# Binding a RimI-like acetylase with a minibinder

A site that mixes charged side chains, small nonpolar ones and exposed backbone makes conflicting demands on a binder. Its nonpolar patches must be covered closely, yet any polar group stripped of water needs a new partner. The ribosomal protein S18 acetylase RimI-like enzyme of Saccharopolyspora presents such a site, assembled from alanine-rich helices, several strands and loops bearing arginines.

Target sequence: MTGPTSCSSGLDAVDRIFEVERAAADTWPATTVRESQGWLLRHCERLRRGRSNSALPPRHVRDLDSSVDELVRFYADHGAPPRVQVGPMPWHAELDEHLAARGFRRDGSVRVLTSGRVLDTAEHAPEVRVRLDAEPTPDWLAASVAAGGRAEPALAAIGGPVRFATAEVDGVAAGVGLFVVRGSWCAVYCMATAAAFRRRGIARSVLRAGARWARDSGAAELFLQVAADNEPAVRLYAGCGFESSHEYHYRVADTRI

The binder has 63 residues, arranged as a short N-terminal strand, a loop and three helices.

Starting sequence: MEFISLNSDQITKDDQDYINSEESKAKRKEAVDRIEQLAEDQGKEPSEFTDQEVLDIIEEVFG

Modelled complex:
Amino acid sequence: MTGPTSCSSGLDAVDRIFEVERAAADTWPATTVRESQGWLLRHCERLRRGRSNSALPPRHVRDLDSSVDELVRFYADHGAPPRVQVGPMPWHAELDEHLAARGFRRDGSVRVLTSGRVLDTAEHAPEVRVRLDAEPTPDWLAASVAAGGRAEPALAAIGGPVRFATAEVDGVAAGVGLFVVRGSWCAVYCMATAAAFRRRGIARSVLRAGARWARDSGAAELFLQVAADNEPAVRLYAGCGFESSHEYHYRVADTRI
Amino acid sequence: MEFISLNSDQITKDDQDYINSEESKAKRKEAVDRIEQLAEDQGKEPSEFTDQEVLDIIEEVFG
């Protein structure tokens, strides 16, 4: 029995990681889902996002051959390549090696960032107004589409408290975000800013407004996903009080005929 | 107007190639142009339309 020390942060980090991933699955549900052997097999034919089109393994993967055979069959039945979300390491090291041995290639890494206490920055951008709407607005949808994000098939499946954030400068939509509260977590999705409005505090303003709403709605912490190599976005989020939680990657194989 | 995604979901190389493809760019441009044209035809700003009017355009363009 360890004493009253705080040296158990490793165990807390593991528990937290799986809590965040559960919240991510709940706040962005795929349109087709099968639960089997602790796995969540996710597919959305109208979205290309990894979290909508990947198998989410349980913390402890048991029969590797049987589990992978099942997910391969699932994706083949949907005309899609099998994709698996792997991580955090080392819990999924054996799974990762097994997938590699079966011809799955590593495909993209994602950083998951969280913030619990730090979105009360004093920085002010008085020319930026942020609206929070319970439904997507036309400006929000247009901005999201323009950014290459196609969220609308998933939007109907999101239950519970949600807000669509639109940042405006002189009546012009300059940035957007999506905030989804589930339990003590708030997911942040669909963040985008207009290229013409860079470095004007647009994204920070969206995050401040959404975080305030999330806390008023009972969330204790926010999380988001960002491509691991998107250093400008990672730096922006760090400046807004987000910190690294964990990283995962995808393993994907070619679709079989 | 060009928007830059700040927390895109995992973007694989294949997904990046599609997003950068001429087909994807053309569809995104078509959707935005149709929303803007709808606003001009009705004398409205795009923000004054219902969610469903815009969603219908997106569905028609992307299927």

All structures here are computer models, and every effect on binding is predicted from them rather than measured. Each variant makes one edit to the template, meaning the best design up to that point.

## The N-terminal segment and the third helix

Phe3→Tyr adds a hydroxyl to an aromatic ring in the binder's strand. The starting design cannot be placed reliably on the target, so the partners of its residues are unknown. The edit leaves the predicted hold on the target about as it was. The variant's placement is also uncertain, and the template is unchanged.

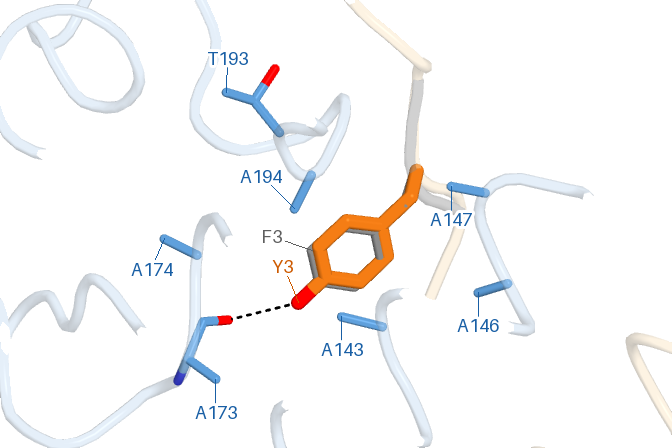
Binder Phe3→Tyr, with the old side chain in gray, the new in orange, and target residues including Ala143, Ala146 and Ala147 in blue. Dashes in these pictures mark polar contacts in a single prediction; the text goes by what most predictions agree on, which may be fewer bonds.

Glu59→Asp shortens an acidic side chain in the binder's third helix. Under this edit, computed affinity holds roughly steady. No dependable binding geometry emerges, and Glu59 stays.

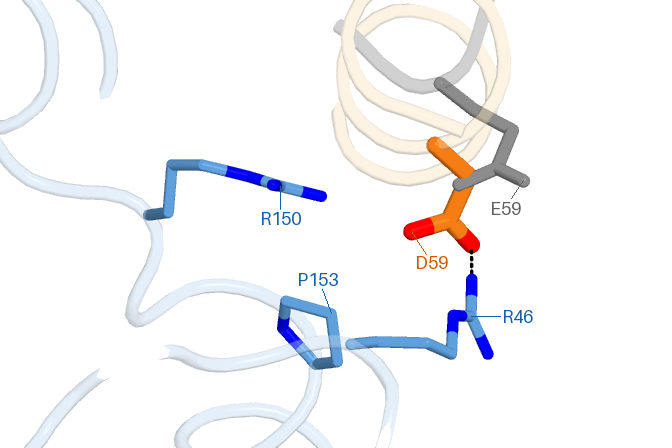
Binder Glu59→Asp with target Arg46, Arg150 and Pro153.

Gln10→Glu turns an amide into a carboxylate in the loop after the binder's strand. Set against the template, the variant is predicted to be a roughly equivalent binder. The new charge has no identifiable partner and is not kept.

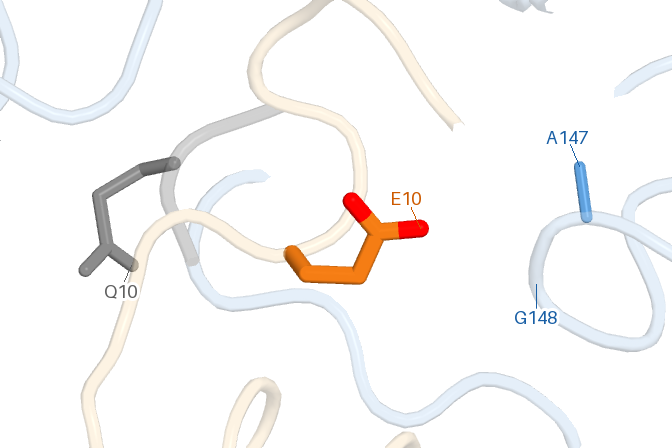
Binder Gln10→Glu with target Ala147 and Gly148, the old binder superimposed on the new pose.

Phe3→Gly removes the side chain from the binder's strand position altogether. This leaves the modelled hold looser than the template's. No reliable contacts explain the loss, though glycine offers little surface to bury and generally destabilizes strands.

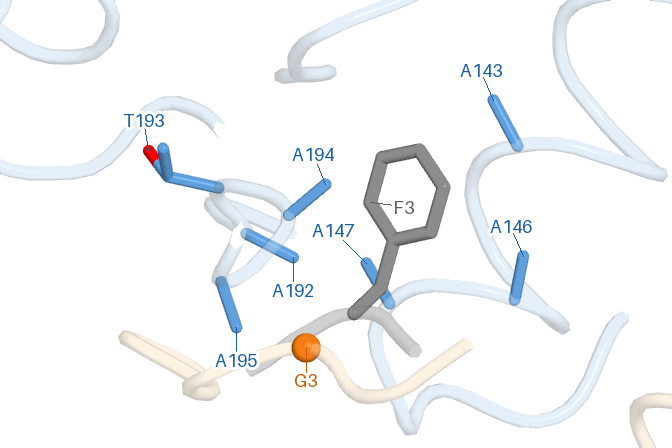
Binder Phe3→Gly with target Ala146, Ala147, Thr193 and Ala194.

Leu55→Ile moves a side-chain branch closer to the backbone of the binder's third helix. Expected affinity stays about level. The complex remains ill defined, and the template keeps leucine.

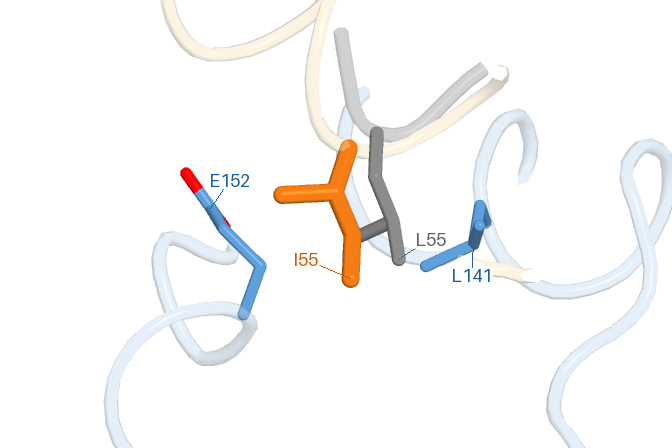
Binder Leu55→Ile with target Leu141 and Glu152.

Phe3→Thr exchanges the binder's ring for a small, branched residue that favors strands. The variant is a weaker predicted binder than the template. Its placement is unresolved, but with tyrosine tolerated and both glycine and threonine penalized, a large ring probably matters more here than strand preference alone.

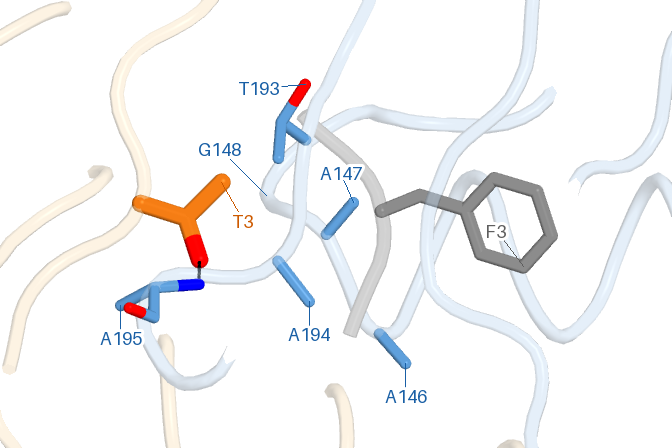
Binder Phe3→Thr with target Ala146, Ala147 and Thr193, the old binder superimposed on the new pose.

Ile4→Thr makes the next residue of the binder's strand more polar while preserving its branching. The computed hold is essentially unchanged. There is again no trustworthy geometry to interpret, and the starting design remains the template.

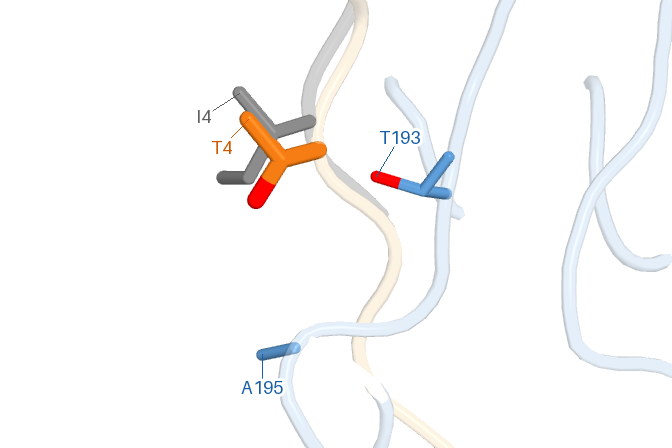
Binder Ile4→Thr with target Thr193 and Ala195.

## The third helix and the loop leading into it

Phe49→Leu replaces an aromatic residue, whose contacts are unknown, with a smaller aliphatic one in the loop before the binder's third helix. Under this edit, predicted affinity goes up. The binder now takes a well-defined position, in which Leu49 only grazes target Pro138. So slight a contact hardly explains the gain; leucine may instead help the binder settle its own helices. This variant becomes the template.

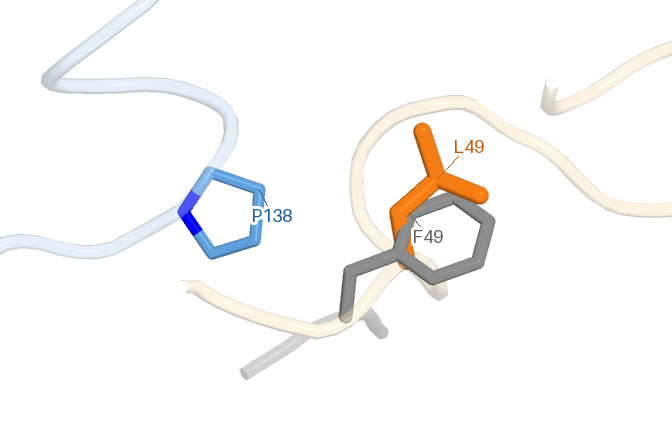
Binder Phe49→Leu with target Pro138.

Ile58→Tyr enlarges a residue of the binder's third helix that rests against target Val145. Compared with the template, the variant is predicted to be a far weaker binder. It also loses its defined placement, suggesting that a long, polar-tipped ring cannot fit where the compact isoleucine sits.

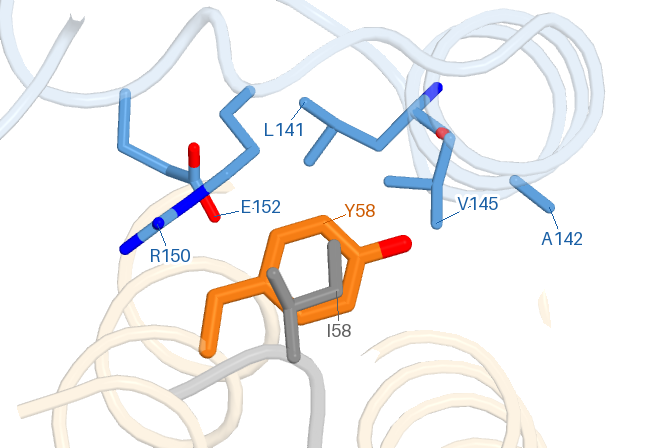
Binder Ile58→Tyr with target Leu141, Val145 and Arg150.

Glu59→Phe replaces the binder carboxylate that forms salt bridges with target Arg46 and Arg150. The edit leaves the modelled hold looser, and the binder can no longer be positioned reliably. Loss of charge pairing is the likely cause. Aspartate, which keeps the charge, is tolerated in the starting design, although that comparison lacks a defined complex.

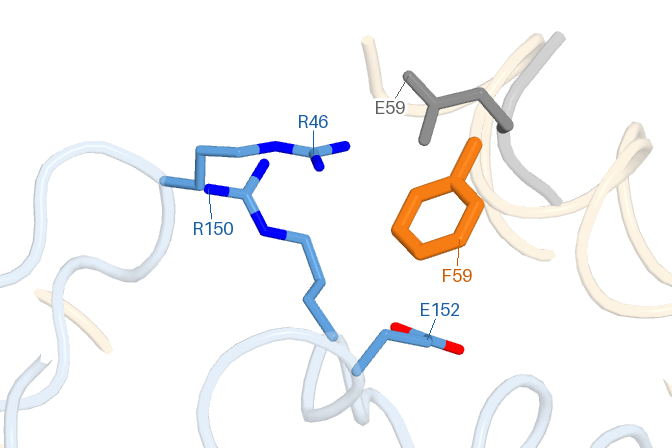
Binder Glu59→Phe with target Arg46, Arg150 and Glu152.

Asp51→Leu alters the start of the binder's third helix, where aspartate makes only glancing contact with target Pro136, Thr137, Pro138 and Leu141. Computed affinity holds about steady. Leucine lies against target Pro136 and Leu141, and the backbone of binder Ser47 gains a hydrogen bond to target Asp139, but binder Glu59 loses its salt bridge to target Arg150. These changes plausibly cancel, and the edit is not kept.

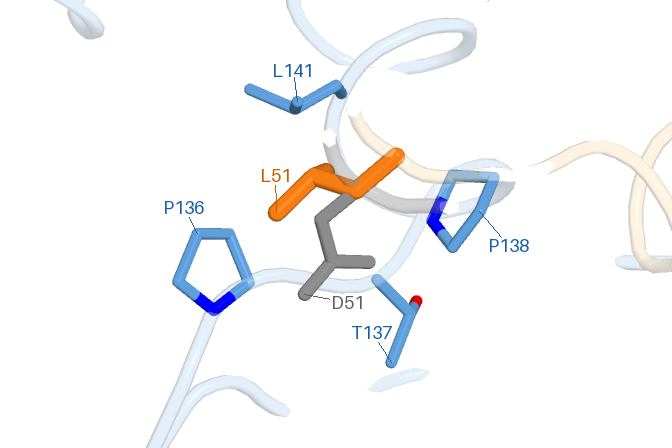
Binder Asp51→Leu with target Pro136, Thr137, Pro138 and Leu141.

Asp51→Ser puts a small, neutral hydroxyl in place of the same loosely engaged aspartate. Set against the template, this variant is a far stronger predicted binder. Ser51 forms a hydrogen bond to the backbone of target Pro136.

Distant contacts shift too. The backbone of binder Ser8 bonds to target Arg51, and binder Lys13 pairs backbone to backbone with target Asp107. Binder Thr12 moves from target Arg83 and Asp107 to Gly50, while binder Asn7 loses its bond to the backbone of target Cys190. Since leucine also removes the charge without a net benefit, the gain probably comes from a short hydrogen-bond donor that lets the whole binder seat differently. Ser51 joins Leu49 in the template.

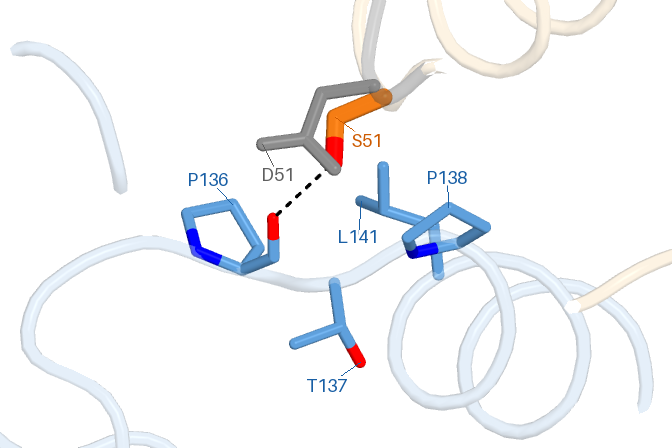
Binder Asp51→Ser with target Pro136, Thr137, Pro138 and Leu141.

## The loop after the strand and the first two helices

Asp9→Pro changes a binder loop residue that makes a salt bridge with target Arg51 and touches Cys190. The edit loosens the predicted hold. Proline leans on target Arg49, and binder Asn7 regains its bond to target Cys190, but the salt bridge is gone. Binder Arg28 and Phe62 also part from target Gly149, and binder Ile58 from target Arg150. Both the missing charge and proline's restricted backbone may contribute.

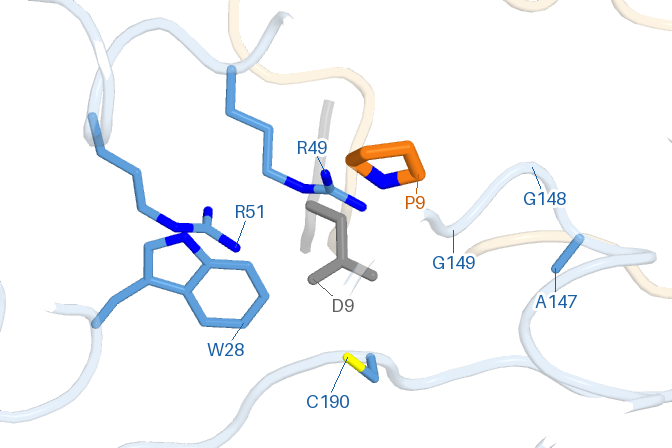
Binder Asp9→Pro with target Arg49, Arg51 and Cys190.

Ala31→Leu adds bulk where the binder's second helix meets target Val145. Under this edit, expected affinity falls sharply. Leucine still touches Val145, but the binder's loop loses the hydrogen bonds from Ser8 to target Arg51 and from Gln10 to target Gly148, along with the contact of Thr12 with target Gly50. The larger side chain probably acts as a wedge, disturbing the fit well beyond its own position.

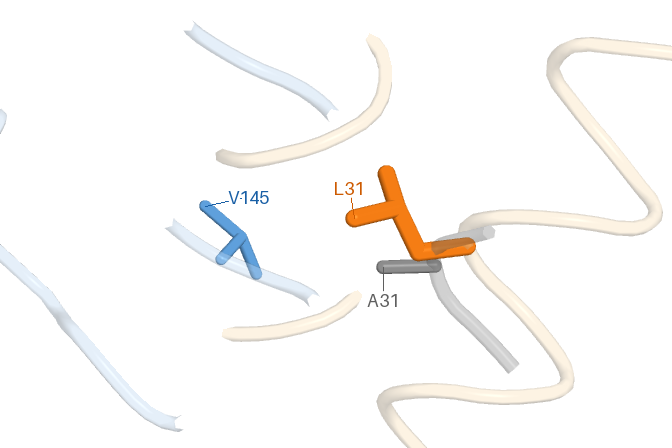
Binder Ala31→Leu with target Val145.

Val32→Met lengthens the neighboring binder residue, which sits against target Ala146. The variant is modelled as a weaker binder than the template. Methionine contacts target Ala142 instead, the same loop contacts of binder Ser8, Gln10 and Thr12 disappear, and Thr12 shifts onto target Asp107. The shared pattern suggests that this helix face has little room to spare.

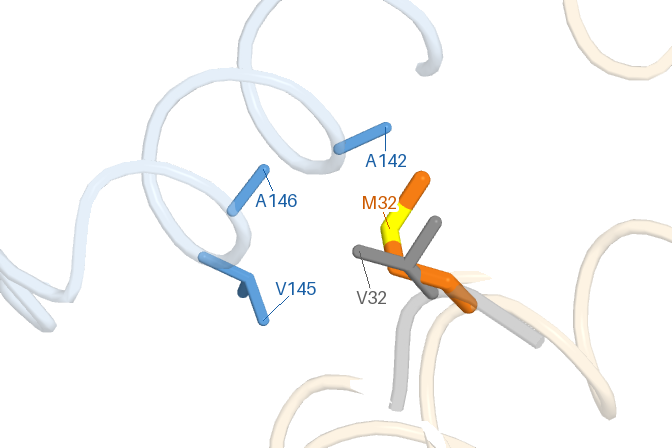
Binder Val32→Met with target Ala142, Val145 and Ala146.

Asp14→Glu adds one methylene in the binder's first helix. The aspartate forms salt bridges with target Arg83 and Arg105, and lies against the like-charged target Asp107, to which its backbone makes a hydrogen bond. The edit leaves the computed hold far looser. Glutamate finds no lasting partner, and binder Ser8, Thr12 and Lys13 lose their respective contacts with target Arg51, Gly50 and Asp107. New packing of binder Asp9 on target Arg51 and binder Thr12 on target Asp107 apparently cannot compensate. With the charge unchanged, the reach of the carboxylate seems decisive.

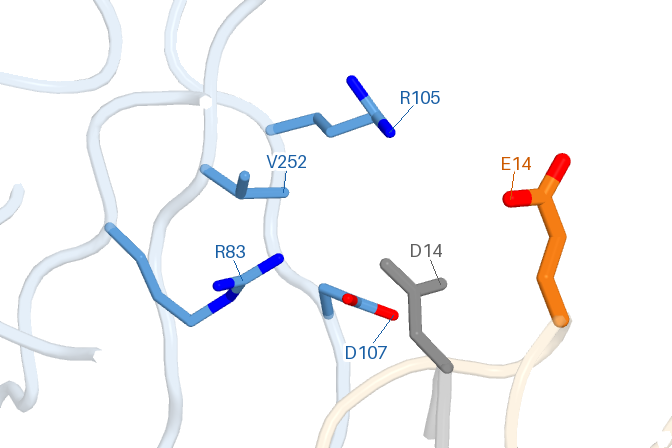
Binder Asp14→Glu with target Arg83, Arg105 and Asp107.

Ser8→Thr adds a methyl group to a binder loop residue whose backbone hydrogen-bonds to target Arg51. Under this edit, predicted affinity rises. Threonine keeps that bond, nestles among target Tyr189, Met191, Leu224 and Tyr237, and hydrogen-bonds to the backbone of target Cys190 and Met191. Elsewhere, binder Ile11 meets target Arg51 and the backbone of binder Gly63 bonds to target Arg150, while binder Phe3 loses touch with target Ala192. Threonine likely suits this pocket because its methyl can cover nonpolar surface while its hydroxyl satisfies the backbone. Thr8 is carried into the template.

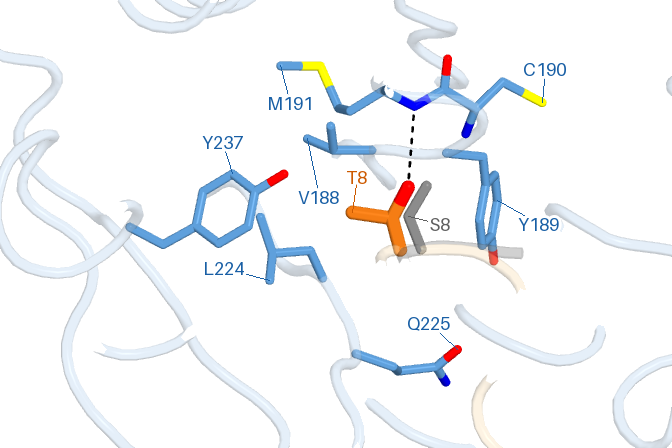
Binder Ser8→Thr with target Tyr189, Cys190, Met191, Leu224 and Tyr237.

## The target's Pro136 loop

Ser51→Trp places a large indole where the binder's serine hydrogen-bonds to the backbone of target Pro136. Set against the template, the variant is predicted to be a far weaker binder, and it has no reliable placement. Tryptophan removes the hydroxyl and is probably too large for a space that accepts aspartate or leucine. Ser51 stays.

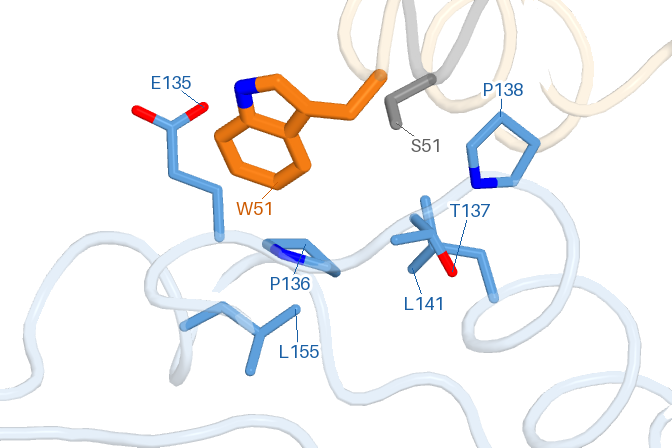
Binder Ser51→Trp with target Pro136, Pro138, Leu141 and Leu155.

## The interface as a whole

The best design combines Phe49→Leu, Asp51→Ser and Ser8→Thr, and its predicted binding is far better than that of the start.

Final sequence: MEFISLNTDQITKDDQDYINSEESKAKRKEAVDRIEQLAEDQGKEPSELTSQEVLDIIEEVFG

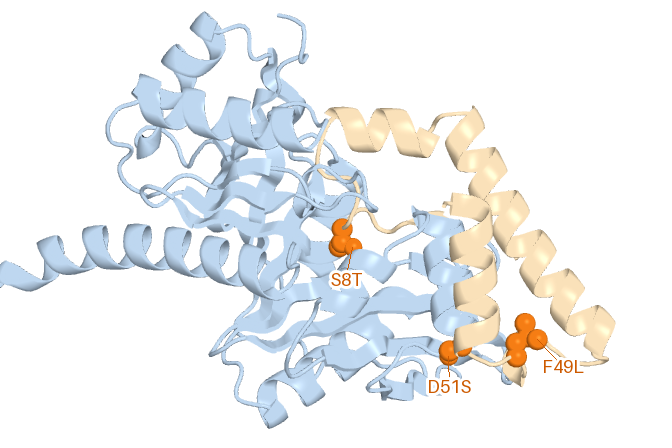
The final complex, with the target in pale blue, the binder in pale orange and the side chains that differ from the start as orange spheres.

The predictions favor a binder whose N-terminal segment pairs with the target's backbone, as binder Glu2, Ile4 and Leu6 do with target Ala195, Thr193 and Met191. An aromatic ring is preferred over glycine or threonine at binder position 3, which in the final model covers target Ala143, Ala146 and Ala147. Position 8 does better with threonine than serine, combining packing and hydrogen bonding around target Met191.

The target's arginines call for acidic partners: binder Asp9 for Arg49 and Arg51, binder Asp14 for Arg83 and Arg105, and binder Glu59 for Arg46 and Arg150. The models disfavor proline at 9, phenylalanine at 59 and even the slightly longer glutamate at 14.

Against target Val145 and Ala146, the predictions favor compact nonpolar side chains, namely binder Ala31, Val32 and Ile58. Near target Pro136 and Pro138, they favor leucine over phenylalanine at binder position 49 and a small hydroxyl at 51. The main thing to avoid is excess bulk at 31, 32, 51 and 58, where modelled binding appears to depend on a close fit.